# An antibody Fv at the active-site tryptophan of thioredoxin

A tryptophan lies just ahead of the catalytic cysteines of thioredoxin, offering a broad aromatic face to any partner. The target here was a thioredoxin from Eurotiomycetidae, and the binder was an antibody Fv. All structures and outcomes described were computed, and none was measured.

Target sequence: MVVQEIKNRGDYDKALAGEKLVLIDCFATWCGPCKAIAPKVDEFSETFAAEVDVYKVDVDECSELAAELGVRAMPTFIFFKNGQKLESVAGASPEPILAAINKFK

Starting Fv: VH: QVQLVQSGAEVKKPGSSVKVSCKASGGTLSDYVVSWVRQAPGQGLEWMGGIFASSGTANYAQKFQGRVTITADESTSTAYMELSSLRSEDTAVYYCARDIYSSEQPQGFDVWGQGTMVTVSS VL: QSVLTQPPSVSGAPGQRVTISCTGGNSNIGNRGKVHWYQQLPGAAPKLLIYGNFILMSGVPDRFSGSQSGTSASLAITGLQADDEADYYCQSLDKSTNLVFFGGGTQLTVL

Here is the predicted structure of the unmutated complex.
Amino acid sequence: MVVQEIKNRGDYDKALAGEKLVLIDCFATWCGPCKAIAPKVDEFSETFAAEVDVYKVDVDECSELAAELGVRAMPTFIFFKNGQKLESVAGASPEPILAAINKFK
Amino acid sequence: QVQLVQSGAEVKKPGSSVKVSCKASGGTLSDYVVSWVRQAPGQGLEWMGGIFASSGTANYAQKFQGRVTITADESTSTAYMELSSLRSEDTAVYYCARDIYSSEQPQGFDVWGQGTMVTVSS
Amino acid sequence: QSVLTQPPSVSGAPGQRVTISCTGGNSNIGNRGKVHWYQQLPGAAPKLLIYGNFILMSGVPDRFSGSQSGTSASLAITGLQADDEADYYCQSLDKSTNLVFFGGGTQLTVL
């Protein structure tokens, strides 16, 4: 499964419309830690494909959405289910992300 | 890890010109805006202008229009700022800075050179 | 004069909260403009602290924060420390001219 990019409000609304757990990877193209964790996020997307839909948001391309999501550090990973925010994980550590996936899947 | 290394300090007479260089290492200037920012002793930061190296398109602050020329050489990863008709008020530290975002429109500057002191005195 | 206005100085005691304002107009801060914040320690080049109103650069402690409302932006520092004593600058792009502007700078003193 390829991590899909949310490019506008419509994409965001569609991403949150389903019943599965949603993980949103908030990143910037200039963020070294974001680039470093991206392969692991790709791995999670494949490993948990039946349980989690994984998306990414470029905070420069979608700055209003990033502000609404409360992004304050890079990267930030935000979990949703049934349209409701569950948890936000900041930083490029795979262990907290995996823990959140297992907690909410 | 891009670094910007600037040419050394200069002492100039009023009416002359100065040309400061800014060389990138560990990265590129292509596809980024490189800006020049000066700071007179005890004063704040003042943006002078910037260049998008790939296109050679330069934009200048109104205060410096006609006196400043900013250029870039992609083959050497070096940007230049030349300020003409120097006055004592031009005594300052001159910084180069690379924009964080790869586009023609500057955003914010995450990499700064060490600064070049230019002293204008008669 | 500066398009972006900052107070020339602010002060606080260790452990306290301080804020530094940056006021501009609709063409730079307003209409969802992005404001960046820099810290300049004595004798050093400026360091980018906050990108795009509220995003902390890597290695910046979370007691620093940024916000934006209308034509103003603010930098807040909680748990003030002696090492925070520095000059602070806001910066924005003026969308009507495509020119970059820095605020006049704010000298933070830790008492």

Binder residues carry H: or L: for the heavy or light chain, numbered sequentially along each, and target residues have no prefix.

In the starting model, the tryptophan, W30, was contacted by H:I100, L:Y51 and L:M57. Nearby, D60 packed against H:Y101 and L:Y51, hydrogen-bonded with the latter and formed a salt bridge with L:K34, while E64 paired with L:R32. From CDR-L2, L:F54 rested on A67, L:I55 met V59 and M74, and L:L56 made a backbone hydrogen bond with the backbone of R72.

## H:Y101R + H:S102Q + H:S103T

Relative to the starting design, this variant improved predicted binding. The tyrosine at H:101 had only packed against D60; arginine kept that contact and added salt bridges to D60 and E61. Its long, positive side chain suited the neighboring carboxylates and probably explained the gain, although the other replacements, both at positions without steady target contact, were not tested separately. All three entered the running best.

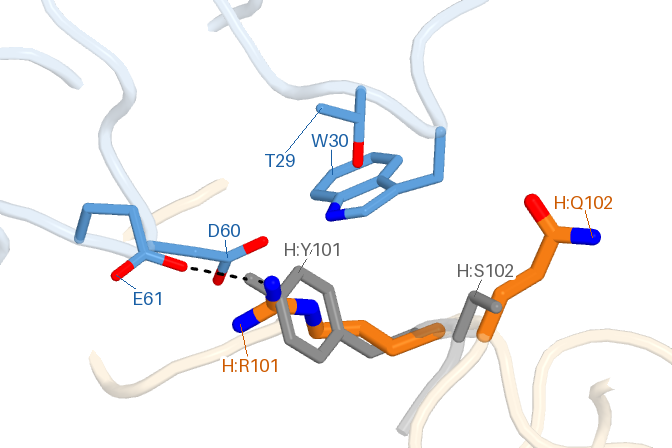
H:Y101R and H:S102Q near T29, W30, D60 and E61, with old side chains gray, new ones orange and target residues blue. Dashes in these pictures mark polar contacts in a single prediction; the discussion ignores those that don't recur across predictions.

## H:I100V + L:R32V + L:Y51G

With these replacements in place, predicted binding fell sharply. No reliable complex emerged, so only the former contacts offered clues. Valine shortened a side chain on W30, L:32 gave up the charge that paired with E64, and glycine removed the framework ring bridging W30 and D60. The running best stood.

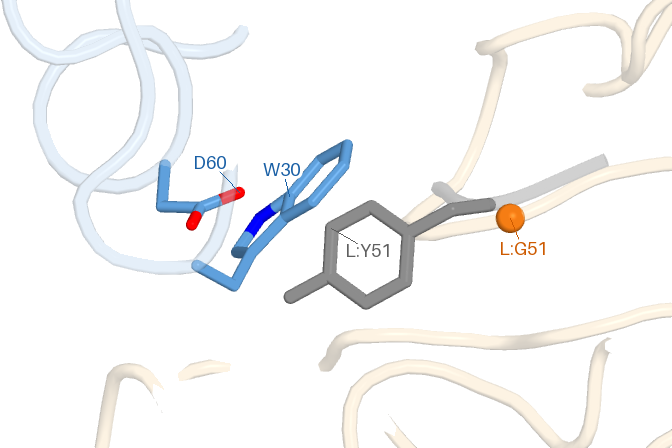
L:Y51G beside W30 and D60.

## H:I100V + H:R101E + L:R32H

The predicted outcome of this change was a steep decline, and it was discarded. The binder's position became uncertain. Glutamate would have faced D60 and E61 with their own charge, and histidine, short and mostly neutral, was a poor substitute for arginine at E64.

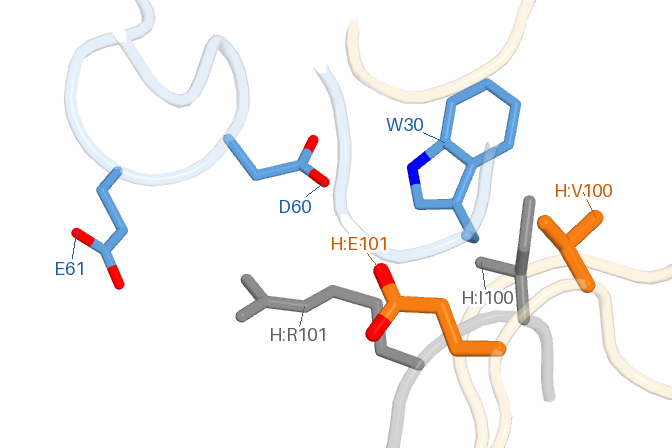
H:R101E and H:I100V with W30, D60 and E61.

## L:K34S + L:Y51W + L:F54L

Once this variant was modelled, the binder was expected to hold far more loosely, and it was set aside. Without a dependable structure, the cause was open: serine could not continue the salt bridge to D60, tryptophan traded the tyrosine hydroxyl for bulk, and leucine removed the ring on A67.

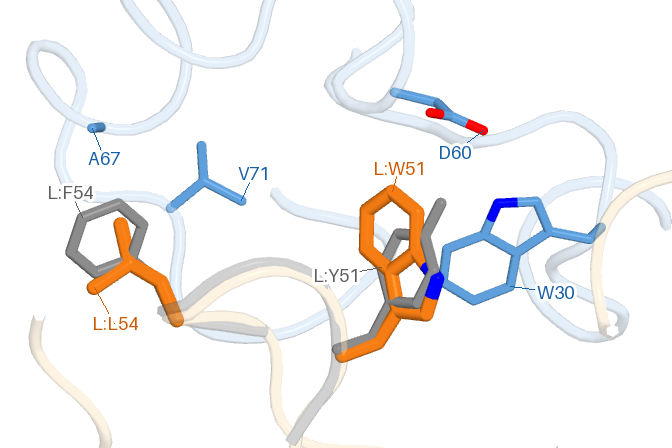
L:F54L and L:Y51W among W30, D60, A67 and V71.

## L:R32G + L:F54L + L:M57F

Introducing this set gave looser predicted binding, so it was not kept. Leucine still packed on A67 and phenylalanine on W30, but glycine at L:32 made no steady contact. Losing the packing and salt bridge at E64 was the likeliest cost.

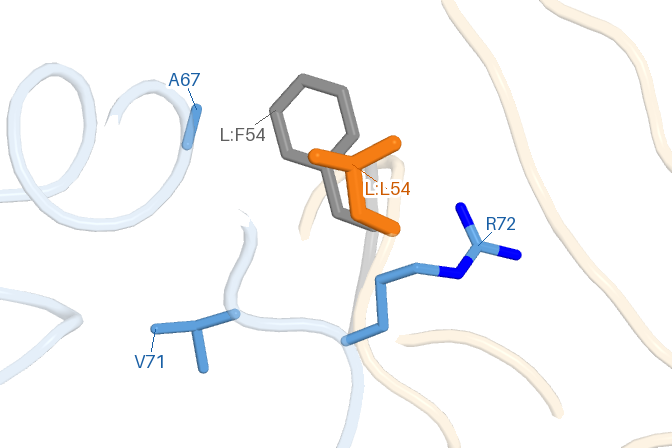
L:F54L near A67, V71 and R72.

## H:R101P + L:Y51Q + L:I55E

This variant greatly reduced predicted binding and was dropped. It could not be placed with confidence. Proline removed the charge serving D60 and E61, glutamine lacked a ring for W30, and glutamate brought a carboxylate to the nonpolar contact with M74.

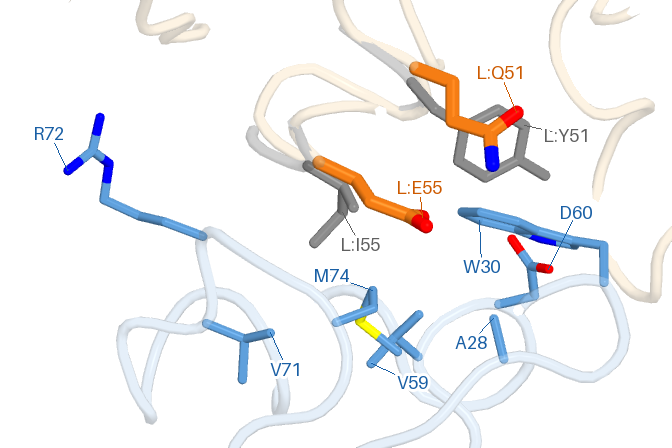
L:I55E and L:Y51Q laid onto the earlier design's pose, near W30, V59, D60 and M74.

## H:I100V + L:F54P + L:I55G

With this combination, predicted binding dropped steeply, leaving the running best unchanged. No settled arrangement was found. The side chains on W30, A67 and M74 all shrank, and proline next to glycine may also have reshaped CDR-L2.

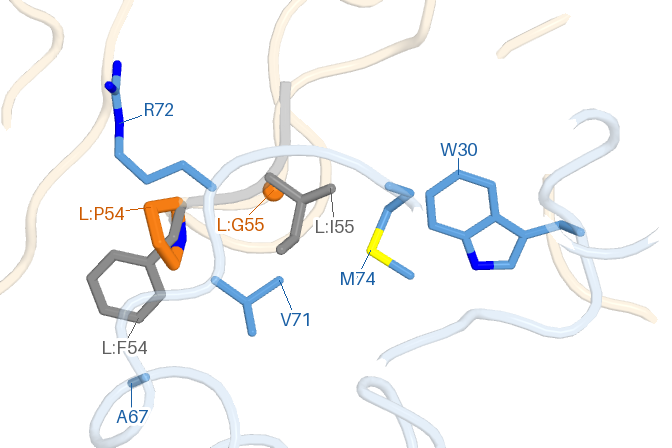
L:I55G and L:F54P laid onto the earlier design's pose, with W30, A67, V71, R72 and M74.

## H:I100K + L:R32N + L:Y51F

The computed result was a large decline, and the variant went no further. Its binding geometry was unresolved. Lysine put a charge where isoleucine had met W30, asparagine could not form a salt bridge with E64, and phenylalanine lacked the hydroxyl for D60. The value of that hydroxyl alone remained unknown.

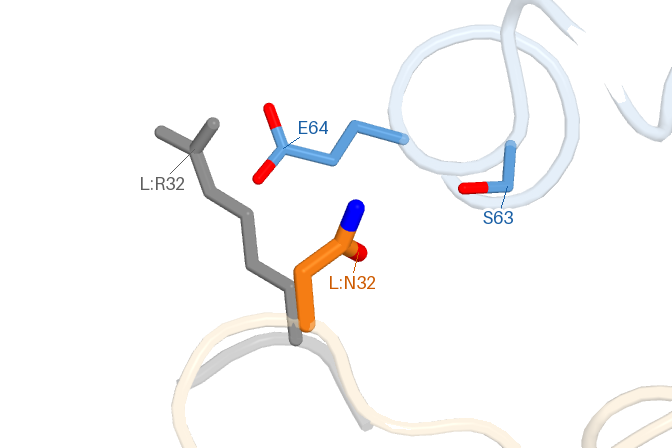
L:R32N laid onto the earlier design's pose, beside S63 and E64.

## L:F54L + L:I55L + L:L56P

Carrying these replacements, the binder was predicted to bind much more loosely, and they were abandoned. L:L55 reached W30 and V59 as well as M74, but L:L54 only grazed A67, V71 and R72. Proline, which has no amide hydrogen, lost the backbone bond from L:56 to R72, and a backbone hydrogen bond between L:F64 and R72 also vanished. The added nonpolar contacts apparently could not offset a loop that had slipped from its pairing.

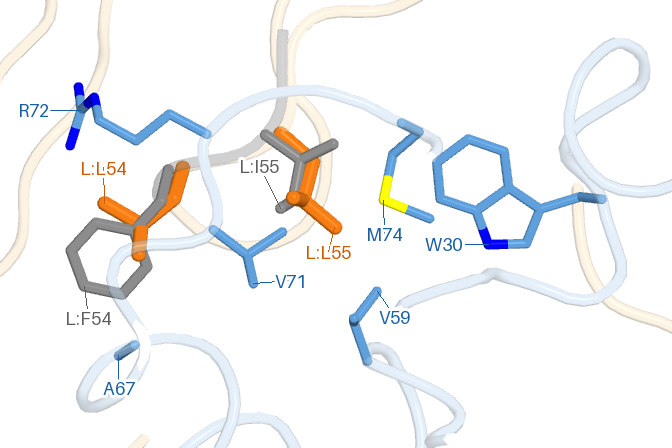
L:I55L and L:F54L among W30, V59, A67, V71, R72 and M74.

## L:R32K + L:Y51R + L:L56I

Making these changes gave far looser predicted binding, and none was retained. The model offered no trustworthy placement. Lysine preserved the charge facing E64 and isoleucine could in principle still bond through its backbone to R72, so suspicion fell mainly on the loss of the tyrosine fitted between W30 and D60.

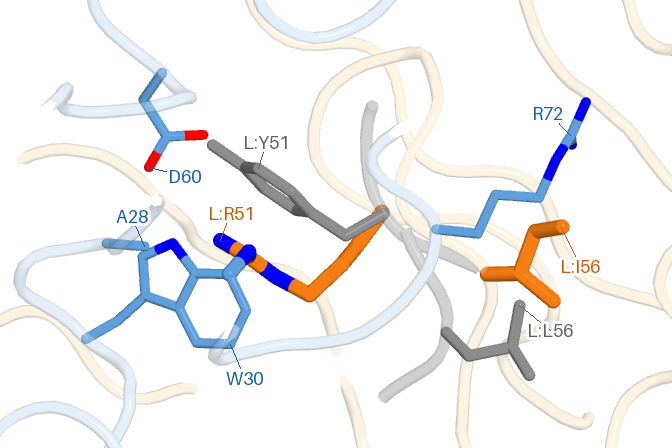
L:Y51R and L:L56I with A28, W30, D60 and R72.

## L:Y51R + L:I55R + L:L56V

Against the running best, this variant cut predicted binding severely and was rejected. Its orientation was indeterminate. Although the site was partly acidic, these arginines replaced residues packed on W30 and M74, suggesting that positive charge helped only when well placed.

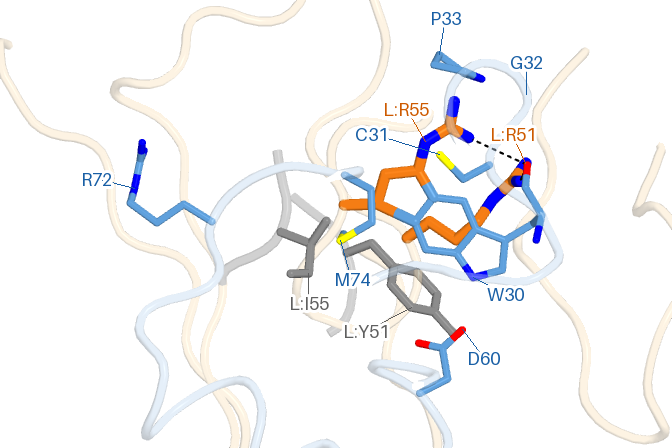
L:I55R and L:Y51R near W30, D60, R72 and M74.

## H:I100M + L:Y51I + L:I55Y

With this trio, predicted binding fell a long way, and the running best held. No credible complex formed. The positions stayed largely hydrophobic, but their shapes against W30 and M74 changed and the hydroxyl for D60 was gone. Hydrophobicity alone seemed insufficient.

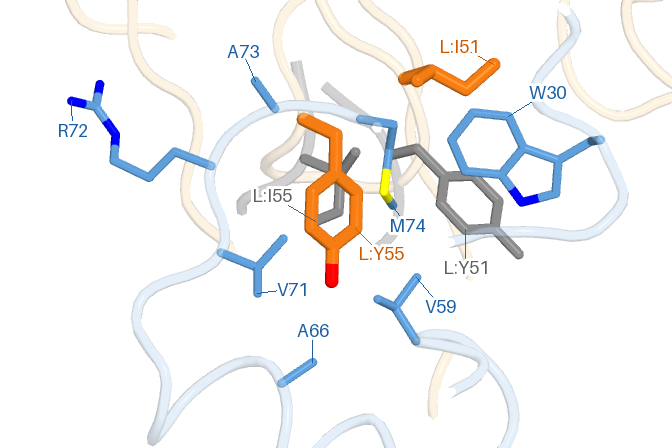
L:I55Y and L:Y51I with W30, V59, V71, R72 and M74.

## H:E104D + H:G108A

The predicted outcome of these CDR-H3 replacements was an improvement, and both joined the running best. Neither position had a steady target contact before or after, so the contacts did not explain it; alanine may have stiffened the loop. The L:F64 bond to R72 disappeared, suggesting that it was dispensable.

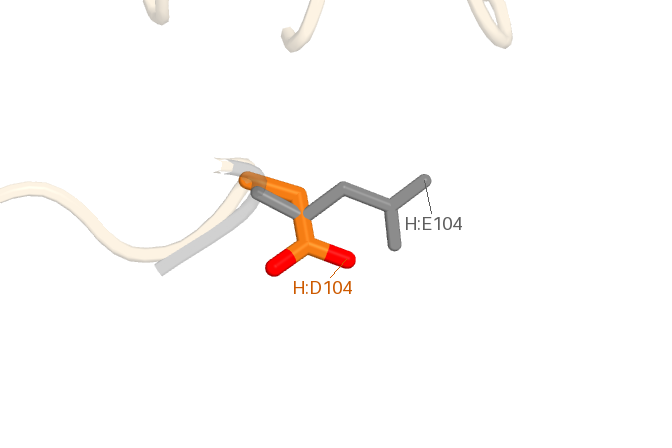
H:E104D, with no target residue close enough to be drawn.

## H:A58T + H:Q107S + L:F54Y

With these replacements adopted, the binder was predicted to bind more tightly, and all were carried forward. Tyrosine kept a ring on A67, while the heavy-chain positions remained without steady contacts. L:K34 lost its salt bridge to D60, which therefore appeared nonessential. No new bond at the replaced positions accounted for the gain.

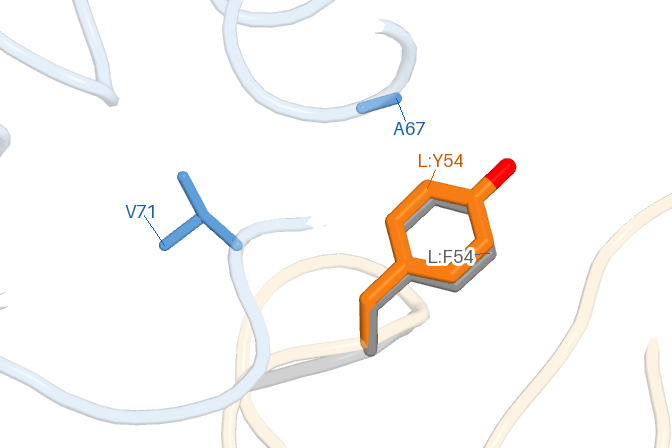
L:F54Y beside A67 and V71.

## H:I100R + L:K34H + L:L56R

Introducing this group gave much weaker predicted binding, and it was not adopted. The complex was poorly defined. L:K34 had by then only brushed D60 and S63, so the arginines were likelier causes, one replacing the isoleucine on W30 and the other adding positive charge near R72.

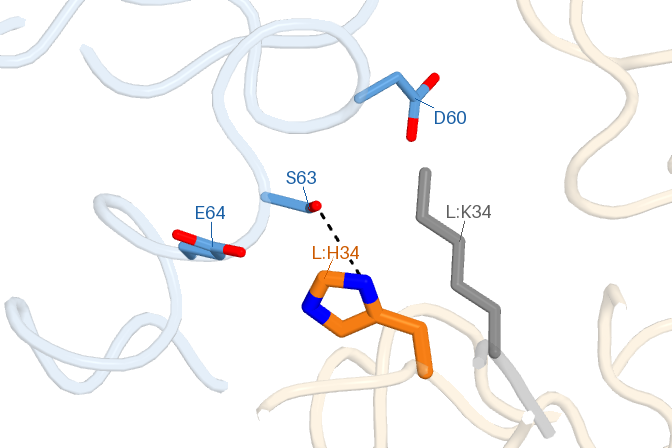
L:K34H near D60, S63 and E64.

## H:I100Y + L:Y54D + L:I55W

This variant lowered predicted binding drastically and was discarded. No convincing fit was obtained. L:I55 had been nestled against V59, V71 and M74, where tryptophan was probably too large. Tyrosine may likewise have crowded W30, and aspartate offered little packing surface to A67.

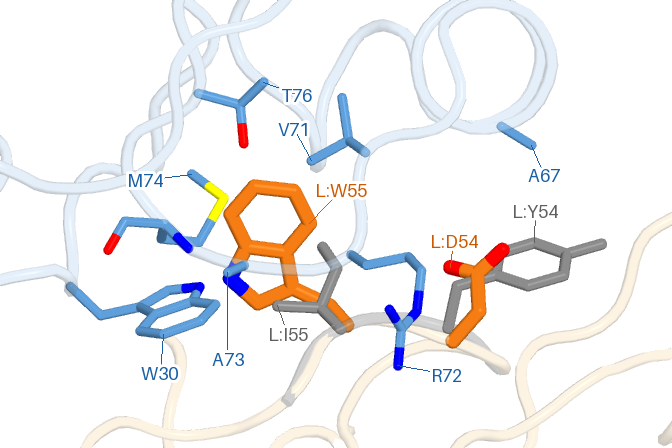
L:I55W and L:Y54D laid onto the earlier design's pose, near W30, A67, V71 and M74.

## H:A53Y + H:R101P + L:I55P

With these in place, predicted binding fell heavily, and the running best remained. The binder had no well-supported position. H:53 had made no steady contact, whereas the prolines removed the salt bridges to D60 and E61 and altered the loop at V59, V71 and M74.

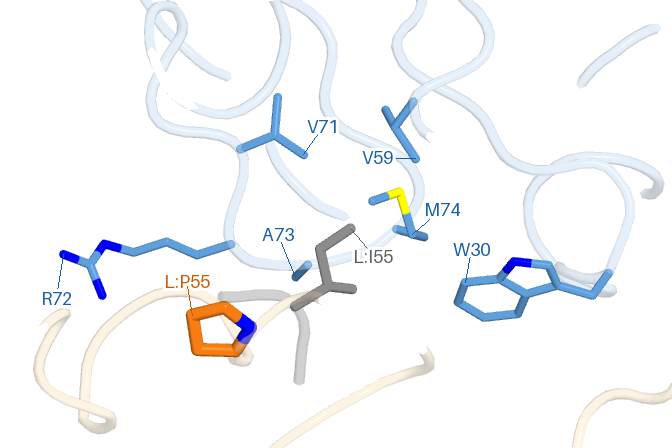
L:I55P among W30, V59, V71, R72, A73 and M74.

## What the target asked of a binder

The best design combined H:A58T + H:Y101R + H:S102Q + H:S103T + H:E104D + H:Q107S + H:G108A + L:F54Y. It was predicted to bind far better than the start, with a confidently modelled interface.

Final Fv: VH: QVQLVQSGAEVKKPGSSVKVSCKASGGTLSDYVVSWVRQAPGQGLEWMGGIFASSGTTNYAQKFQGRVTITADESTSTAYMELSSLRSEDTAVYYCARDIRQTDQPSAFDVWGQGTMVTVSS VL: QSVLTQPPSVSGAPGQRVTISCTGGNSNIGNRGKVHWYQQLPGAAPKLLIYGNYILMSGVPDRFSGSQSGTSASLAITGLQADDEADYYCQSLDKSTNLVFFGGGTQLTVL

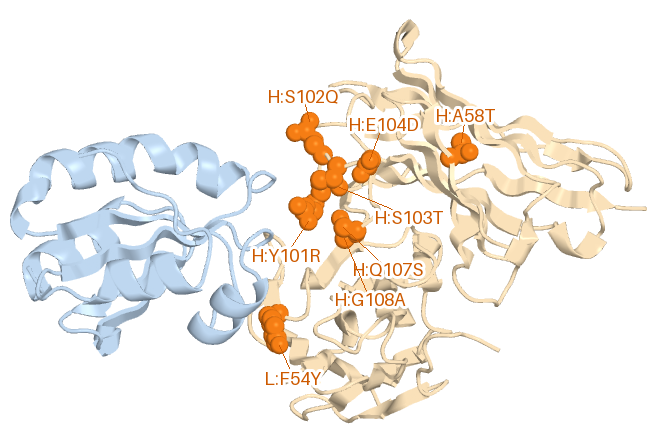
The final complex, with the target pale blue, the binder pale orange and side chains differing from the start as orange spheres.

The predictions favored nonpolar cover for W30, supplied by H:I100, L:M57 and L:Y51, whose hydroxyl also reached D60. They favored arginine at H:101 for D60 and E61, and at L:32 for E64. In CDR-L2 they favored an aromatic ring at L:54 on A67, isoleucine at L:55 against V59, V71 and M74, and an L:56 backbone able to pair with R72.

Because replacements always came in groups, these preferences were inferences. Every variant that altered H:I100, L:R32, L:Y51, L:I55 or L:L56 fared worse, while several CDR-H3 positions away from the contacts accepted change. The predictions argued against removing or reversing the charges facing the acidic residues, bringing charge or very different bulk to the nonpolar contacts, and placing proline at the contact positions.